# Reshaping an antibody against a DUF503 protein

The target was a DUF503 domain-containing protein from Thermanaerovibrio, possibly a single domain of it: MTARGWIGYLKVDLLSSSFQTLKDRRSWIRSTLDQARGKFNVSVGDLSPDGAVTRVTLCFALAGSSSSDVEGRLGSLRSLVSRMAEDHGLEVLDFWEEVLCDDDI

The starting binder was an antibody Fv: VH: EVQLVQSGAEVKKPGSSVKVSCKASGYTFTISTMHWVRQAPGQGLEWIGYIIPLDGDTKYAQKFQGRVTLTSDKSTSTAYMELSSLRSEDTAVYYCARKYKGGMYLDVWGQGTTVTVSS VL: DIQMTQSPSSLSASVGDRVTITCRASEHIHNFLSWYQQKPGKVPKLLIYNADNLAEGVPSRFSGSGSGTDFTLTISSLQPEDVATYYCQHLQWSQSTFGQGTRLEIK

A model of the two together, with the target as the first chain:
Amino acid sequence: MTARGWIGYLKVDLLSSSFQTLKDRRSWIRSTLDQARGKFNVSVGDLSPDGAVTRVTLCFALAGSSSSDVEGRLGSLRSLVSRMAEDHGLEVLDFWEEVLCDDDI
Amino acid sequence: EVQLVQSGAEVKKPGSSVKVSCKASGYTFTISTMHWVRQAPGQGLEWIGYIIPLDGDTKYAQKFQGRVTLTSDKSTSTAYMELSSLRSEDTAVYYCARKYKGGMYLDVWGQGTTVTVSS
Amino acid sequence: DIQMTQSPSSLSASVGDRVTITCRASEHIHNFLSWYQQKPGKVPKLLIYNADNLAEGVPSRFSGSGSGTDFTLTISSLQPEDVATYYCQHLQWSQSTFGQGTRLEIK
């Protein structure tokens, strides 16, 4: 029997009418990504479109030792993103989530 | 209090179009996604699509692609659904429903608009 | 597209009974599932979100469980006012699908 690794991926699309500048958007994104890294030890990415203060797209990746561990951490990560969004008047437009075993890659 | 108030019942002939309105109050209309769902008599709920009022972006269920148009008016906080080339099977109650801003579910529903298509 | 299959299509139960309704997704949807209640002649109302979270104002006799493809709505002790049709819904990937509904009646 070979030990199995698990990979989790989360992409989130958000909508905002509350950012006045791209600097405001960047600040929120950095804070959110920093909290995600600190709390969940995840890799993070900012995929937000250039020049659009109204749209934010973030992605996250993590590794775990079981599917249930990965699913649980992804769930907690979604909750963090939703709270950070709510605190600044953003709407979560969509989540895209995937959990894979390393045999499936 | 969050409310969605829809326009009144419509009776239409086959081949015509109908436009249903949904006036929102009690929340920030522009950033919240508005969904449309219908229910034929004695049948279940069927998703039609959504609009993002802030920028006008829409998505439609494949079944309705080409016949449905979702629009909104930010100044009146009103969303609209127009369905064209009506057929008898389009007879249904049409609902607007707000997606909760922090989640992937519909937390507030309008009262429904009955659309009857008959010759 | 993801299909949501509910069972049973209808059921009758007595006041005080434990009632269980299931919903199966054709693909893994994690916990992106909600439950709605539609009483006769009324509009749908959110009961459960994220598979197991009770919506505000919903009686504690309602609960949800499951993840992945198999989900359950439970009413621990059926009350007369629970006569309704219940729907599960998946909303994700810029699309949505409802289950076909489960009609619940009191004997």

The site combined strands, helices and loops. The heavy chain met a hydrophobic patch at the target's Leu15 and Leu93, flanked by Arg55 and Glu91, while the light chain covered Asp94 through Glu97 and reached helical Arg78.

All structures and binding outcomes here came from computer prediction, not measurement. Numbering runs sequentially along each chain, without an antibody scheme. Binder residues are marked heavy or light, and unmarked ones are the target's. The parent sequence means the best design so far.

## Trial 1: Heavy 57, light 93

The first trial put glutamate in place of heavy Asp57, a salt-bridge partner of Arg55, and leucine in place of light Trp93, which lay against Trp96. Predicted affinity held about steady. Glutamate kept the bridge and leucine settled against the target's Leu93 and Asp94, perhaps offsetting the hydrogen bonds lost between heavy Thr33 and Glu91.

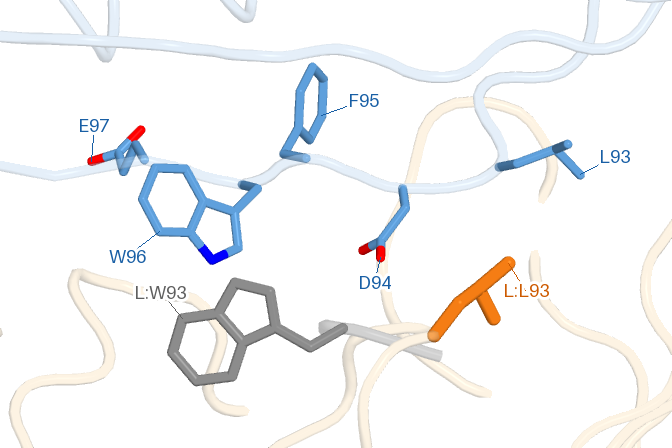
Leucine in place of light Trp93 near target residues Leu93 through Glu97, with the old side chain gray, the new orange and the target blue. These views use one predicted model apiece and draw its polar contacts as dashes; only those that persist from model to model count as bonds in the text.

## Trial 2: Light 32 and 92

Tyrosine went in place of light Phe32, which rested on Arg78, Phe95 and Glu97, and arginine in place of light Gln92, which hydrogen-bonded to the Phe95 backbone. Predicted binding was essentially unchanged. Tyrosine kept the packing and added hydrogen bonds to Arg78 and Glu97, while arginine gave up glutamine's bond, so the effects may have cancelled.

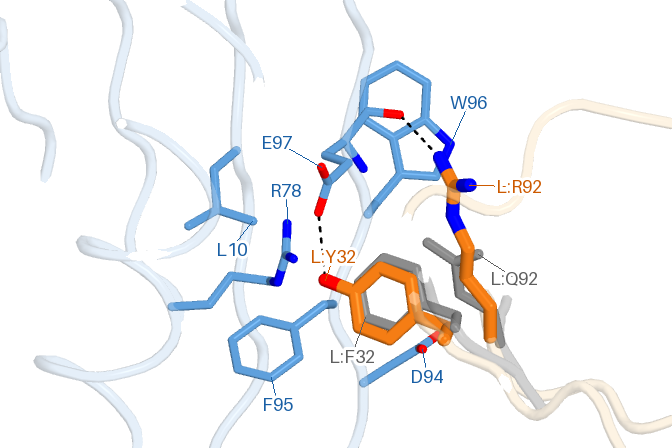
Tyrosine at light 32 and arginine at light 92, with Arg78, Phe95 and Glu97.

## Trial 3: Heavy 32 and 103

Next came glycine in place of heavy Ser32, which hydrogen-bonded to Glu91, and arginine in place of heavy Gly103, which grazed Val92. Predicted affinity fell. The complex could not be modelled reliably, so the lost hydroxyl and the added bulk both remained suspects.

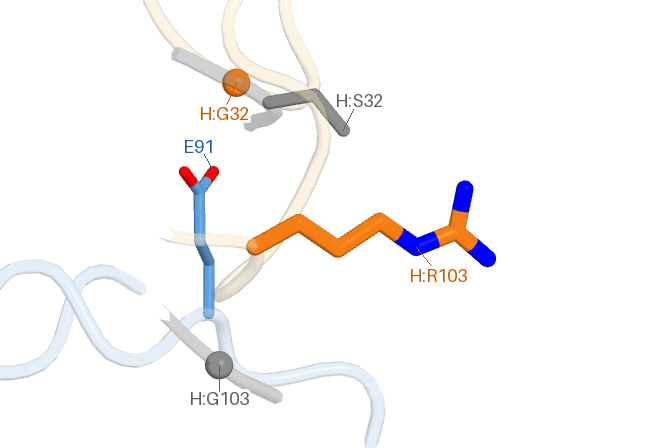
Glycine at heavy 32 and arginine at heavy 103, with Glu91.

## Trial 4: Heavy 52, light 30

Serine stood in place of heavy Ile52, which covered Leu15 and Leu93, and proline in place of light His30, which hydrogen-bonded to Glu71 and Glu97. This was a poorer predicted binder, with no dependable docking. Plausibly, serine was too small and polar for the leucines, or proline's inability to replace histidine's bonds mattered.

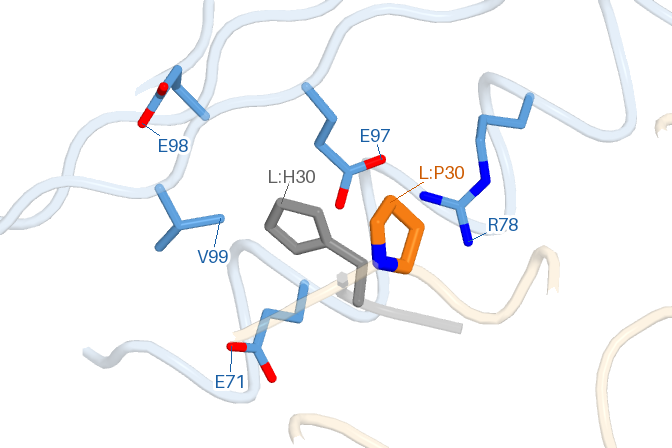
Proline in place of light His30, near Glu71 and Glu97.

## Trial 5: Heavy 54 and 99

Threonine went in place of heavy Leu54, which touched Leu15, Ser17 and the target's Thr54. Arginine went in place of heavy Lys99, which paired with Glu91 and bonded to the Val92 backbone. The predicted loss was large, and the binding position became uncertain. Arginine preserved the charge, but its broad tip may not have fitted where lysine's did, though threonine could share the blame.

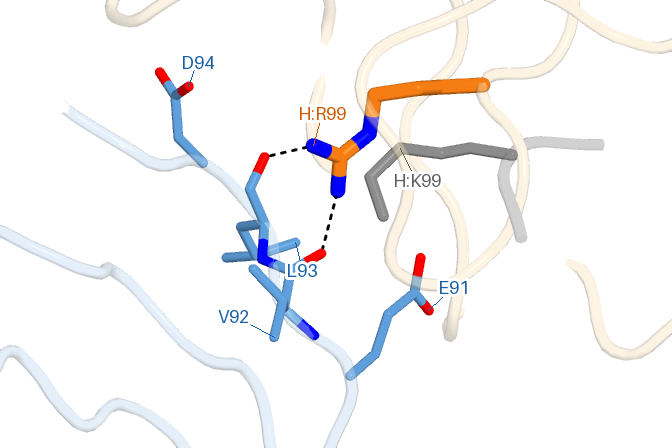
Arginine in place of heavy Lys99, near Glu91 and Val92.

## Trial 6: Heavy 102, light 31

This trial put glutamate in place of heavy Gly102, whose backbone bonded to Ser82, and histidine in place of light Asn31, which hydrogen-bonded to Arg78. Predicted affinity decreased. No trustworthy arrangement emerged, but an acid near Glu86 could have been repelled, and histidine may have suited Arg78 poorly.

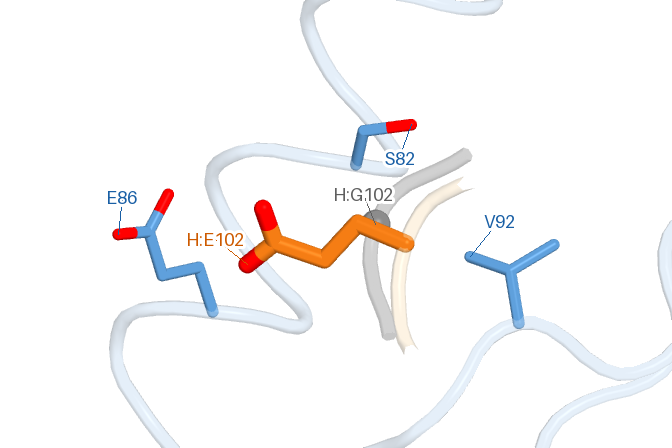
Glutamate in place of heavy Gly102, near Ser82, Glu86 and Val92.

## Trial 7: Heavy 55 and 101

Leucine came in place of heavy Asp55, which formed a salt bridge with Arg55. Proline came in place of heavy Lys101, which leaned on Glu91 and bonded backbone to backbone with Val92. Predicted affinity rose, and both changes entered the parent sequence.

Leucine joined the packing on Leu15, and proline preserved the Val92 bond while possibly stiffening its loop. Heavy Ile31 gained contact with Ser16, Leu90 and Glu91. Neither heavy 55 nor heavy Asp57 now paired with Arg55, suggesting that those bridges were dispensable.

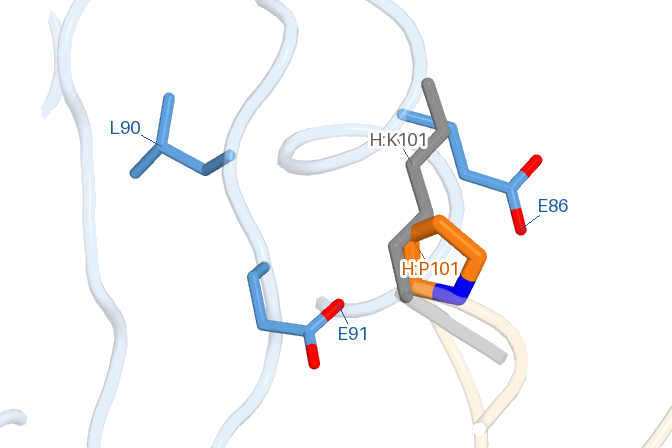
Proline in place of heavy Lys101, near Glu86, Leu90 and Glu91.

## Trial 8: Heavy 33, light 32 and 94

Serine went in place of heavy Thr33, which hydrogen-bonded to Glu91, leucine in place of light Phe32, which lay on Arg78 and Phe95, and asparagine in place of light Ser94, whose backbone bonded to the target's Asp94. Predicted affinity dropped sharply. Serine kept its bonds, but leucine lost Phe95, asparagine found no stable partner, and heavy Ile52 left Leu93. The cost may have come from this widespread loosening.

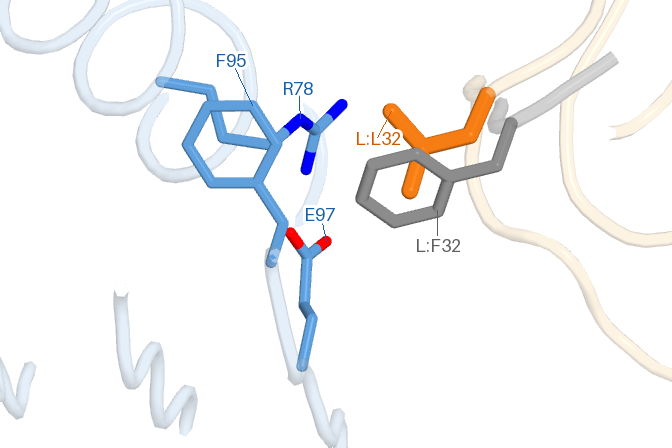
Leucine in place of light Phe32, near Arg78, Phe95 and Glu97.

## Trial 9: Heavy 55 and 99, light 93

Here phenylalanine stood in place of heavy Leu55, on Leu15, arginine in place of heavy Lys99, on Glu91 and Val92, and tyrosine in place of light Trp93, on Asp94 and Trp96. The variant was a far poorer predicted binder and could not be placed with confidence. Arginine at heavy 99 had now accompanied two large losses, which pointed toward it without isolating it.

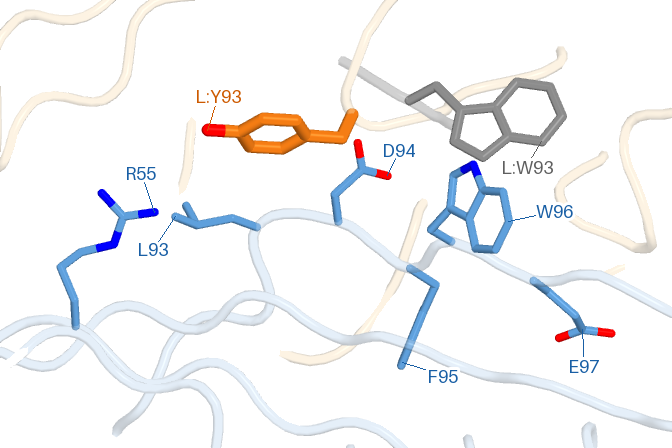
Tyrosine in place of light Trp93 near target residues Leu93 through Glu97, with the variant laid onto the earlier design's pose.

## Trial 10: Heavy 102, light 31

Threonine went in place of heavy Gly102, the backbone partner of Ser82, and aspartate in place of light Asn31, the hydrogen-bond partner of Arg78. The predicted gain was large, and both changes were carried forward.

Threonine kept the backbone bond and nestled against Ser82, Ala85, Glu86 and Val92, apparently filling space that glycine had left empty. Aspartate turned the Arg78 contact into a salt bridge. Set beside trial 6, this suggested that the helix welcomed a compact neutral residue at heavy 102 and an acid at light 31, though their shares were unknown.

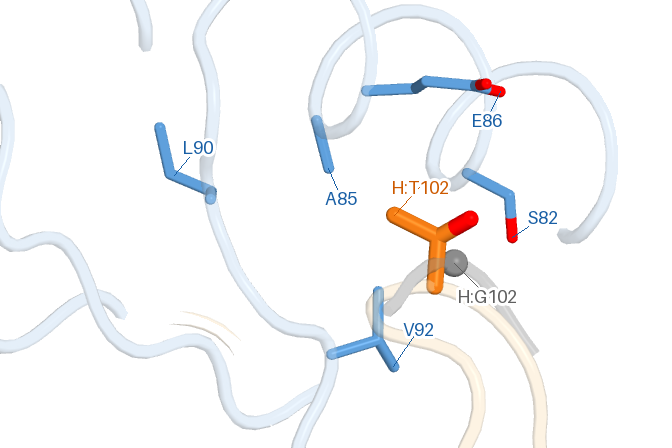
Threonine in place of heavy Gly102, near Ser82, Ala85, Glu86 and Val92.

## Trial 11: Heavy 30 and 100

The changes were arginine in place of heavy Thr30, which brushed Ser17, and tryptophan in place of heavy Tyr100, which hydrogen-bonded to Glu86. Predicted affinity fell steeply. Arginine remained peripheral, while tryptophan only skimmed Glu86 and Glu91. Losing the bond from tyrosine's hydroxyl seemed the likelier cause.

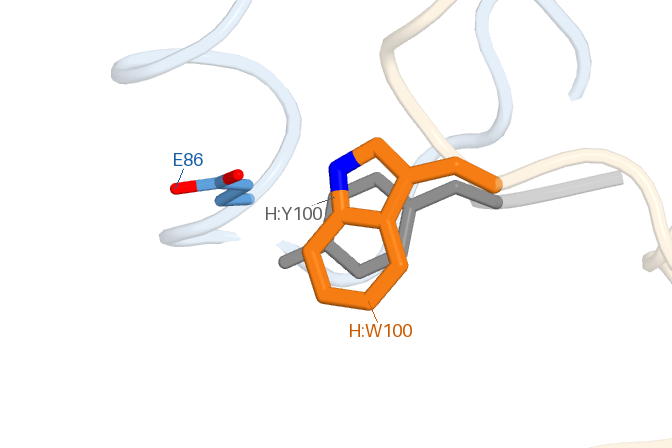
Tryptophan in place of heavy Tyr100, near Glu86.

## Trial 12: Heavy 57 and 102, light 92

Glutamate went in place of heavy Asp57, now without a lasting contact, glycine in place of heavy Thr102, which packed against the helix and Val92, and threonine in place of light Gln92, which bonded to the Phe95 backbone. The result was a predicted loss. Neither glutamate nor the new threonine engaged the target. Glycine kept the Ser82 bond but surrendered the packing, a plausible source of the decline.

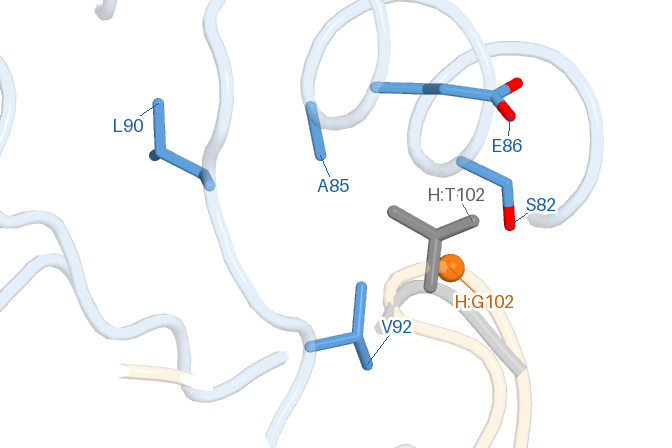
Glycine in place of heavy Thr102, near Ser82, Ala85, Glu86 and Val92.

## Trial 13: Heavy 31, light 32

Tyrosine came in place of heavy Ile31, by then only skimming Ser17, Gly89 and Glu91, and leucine in place of light Phe32, which rested on Arg78 and Phe95. Predicted affinity hardly moved. Tyrosine lay against Gly89, while leucine made only faint contact and light Gln92 lost its Phe95 bond. Either the new packing compensated, or those light-chain contacts mattered little here.

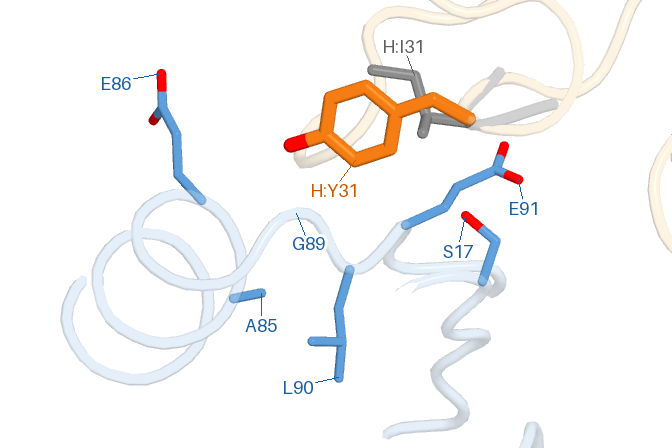
Tyrosine in place of heavy Ile31, near Ser17, Gly89 and Glu91.

## Trial 14: Light 92, 93 and 94

Threonine went in place of light Gln92, arginine in place of light Trp93, and aspartate in place of light Ser94. The glutamine had bonded to the Phe95 backbone, the tryptophan had touched Trp96, and the backbones of tryptophan and serine had bonded to the target's Asp94. Predicted affinity increased, and all three changes joined the parent sequence.

Arginine formed a salt bridge with Asp13, lay along the target's Leu93 and Asp94, and kept its backbone bond. Threonine and aspartate made little or no contact, so arginine was the likeliest contributor, despite approaching the similarly charged Arg55.

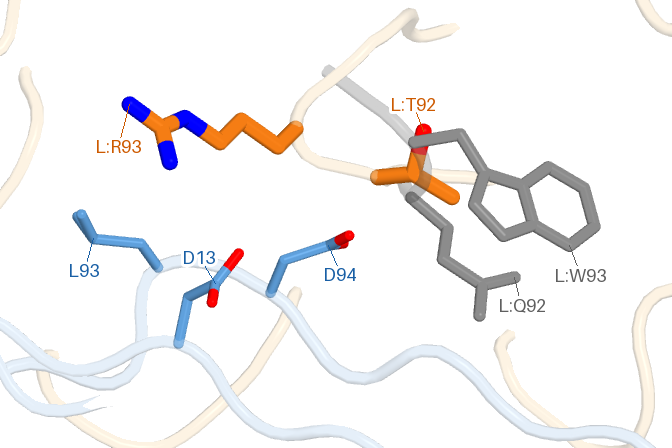
Arginine at light 93 and threonine at light 92 near target Asp13, Leu93 and Asp94, with the old binder laid onto the new pose.

## Trial 15: Heavy 102, light 93

Serine stood in place of heavy Thr102, which touched the helix and Val92, and tryptophan in place of light Arg93, which paired with Asp13. This made a poorer predicted binder. Serine gained a hydrogen bond to Glu86 but lost Ala85 and Val92, and tryptophan retained only packing on the target's Asp94. The missing methyl group, the missing charge or both could explain it.

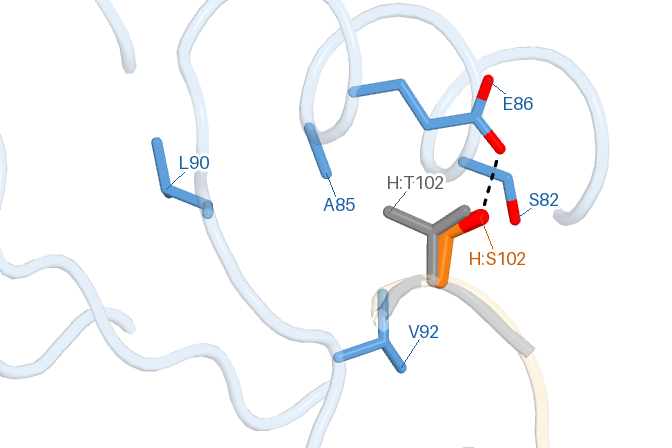
Serine in place of heavy Thr102, near Ser82, Ala85, Glu86 and Val92.

## Trial 16: Heavy 55 and 100, light 93

This trial put isoleucine in place of heavy Leu55, on Leu15, valine in place of heavy Tyr100, bonded to Glu86, and threonine in place of light Arg93, paired with Asp13. Predicted affinity decreased. Isoleucine still covered Leu15, but valine lost the target, and threonine kept only its packing on the target's Leu93 and Asp94. The vanished polar links probably accounted for the decline.

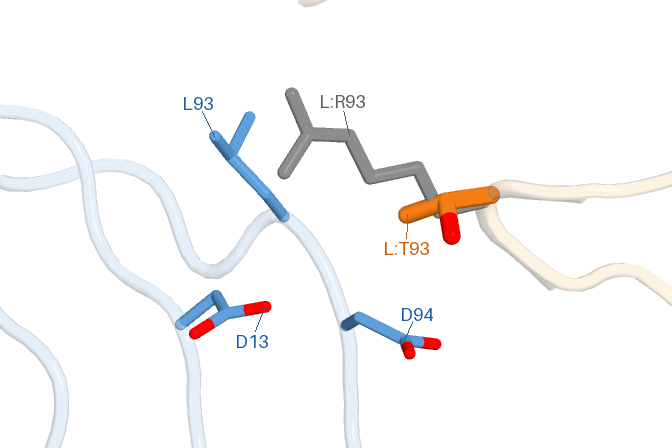
Threonine in place of light Arg93, near target Asp13, Leu93 and Asp94.

## Trial 17: Heavy 32 and 54, light 32

Phenylalanine went in place of heavy Ser32, now just grazing Glu91, threonine in place of heavy Leu54, on Leu15 and Ser17, and leucine in place of light Phe32, on Arg78, Phe95 and Glu97. Predicted affinity fell. The new ring met Glu91, but threonine lost Ser17 and leucine scarcely reached the target, so thinner packing may have outweighed the addition.

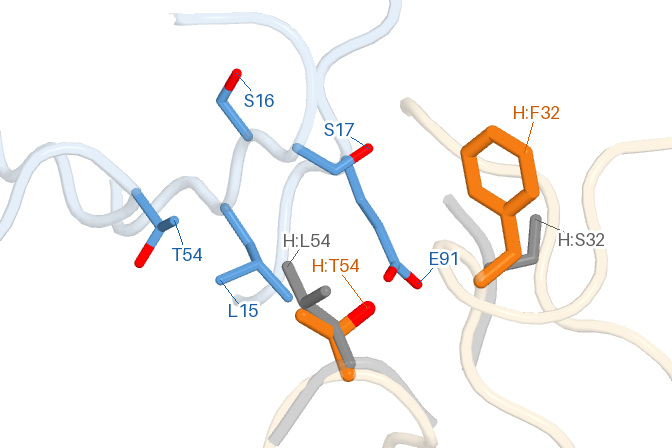
Threonine at heavy 54 and phenylalanine at heavy 32, with Leu15, Ser17 and Glu91.

## What the target wanted

The best design came from trial 14 and included the changes of trials 7 and 10. It was a far better predicted binder than the start, with a confidently modelled interface.

Its sequence was: VH: EVQLVQSGAEVKKPGSSVKVSCKASGYTFTISTMHWVRQAPGQGLEWIGYIIPLLGDTKYAQKFQGRVTLTSDKSTSTAYMELSSLRSEDTAVYYCARKYPTGMYLDVWGQGTTVTVSS VL: DIQMTQSPSSLSASVGDRVTITCRASEHIHDFLSWYQQKPGKVPKLLIYNADNLAEGVPSRFSGSGSGTDFTLTISSLQPEDVATYYCQHLTRDQSTFGQGTRLEIK

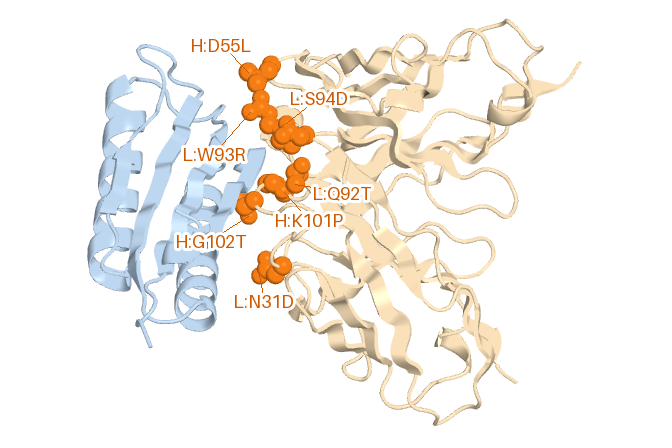
The final complex, with the target pale blue, the binder pale orange and side chains that differ from the start as orange spheres.

The predictions favored aliphatic side chains at heavy 52, 54 and 55 over Leu15 and Leu93, with heavy Met104 also covering Leu93. Along the strand, they favored heavy Thr33 and Lys99 holding Glu91, and heavy Pro101 keeping the backbone bond to Val92. The helix appeared to want tyrosine's hydroxyl at heavy 100 for Glu86 and threonine's compact branch at heavy 102.

On the light chain, the predictions favored complementary charges: aspartate at 31 for Arg78 and arginine at 93 for Asp13. Light His30 held Glu97, and an aromatic ring at light 32 gave the fullest packing, although leucine was tolerated once.

Since changes always came in groups, the warnings remained inferences. The predictions argued against arginine at heavy 99, small polar residues at heavy 52 or 54, proline at light 30, an acid or a smaller residue at heavy 102, and giving up the links to Glu86 and Asp13.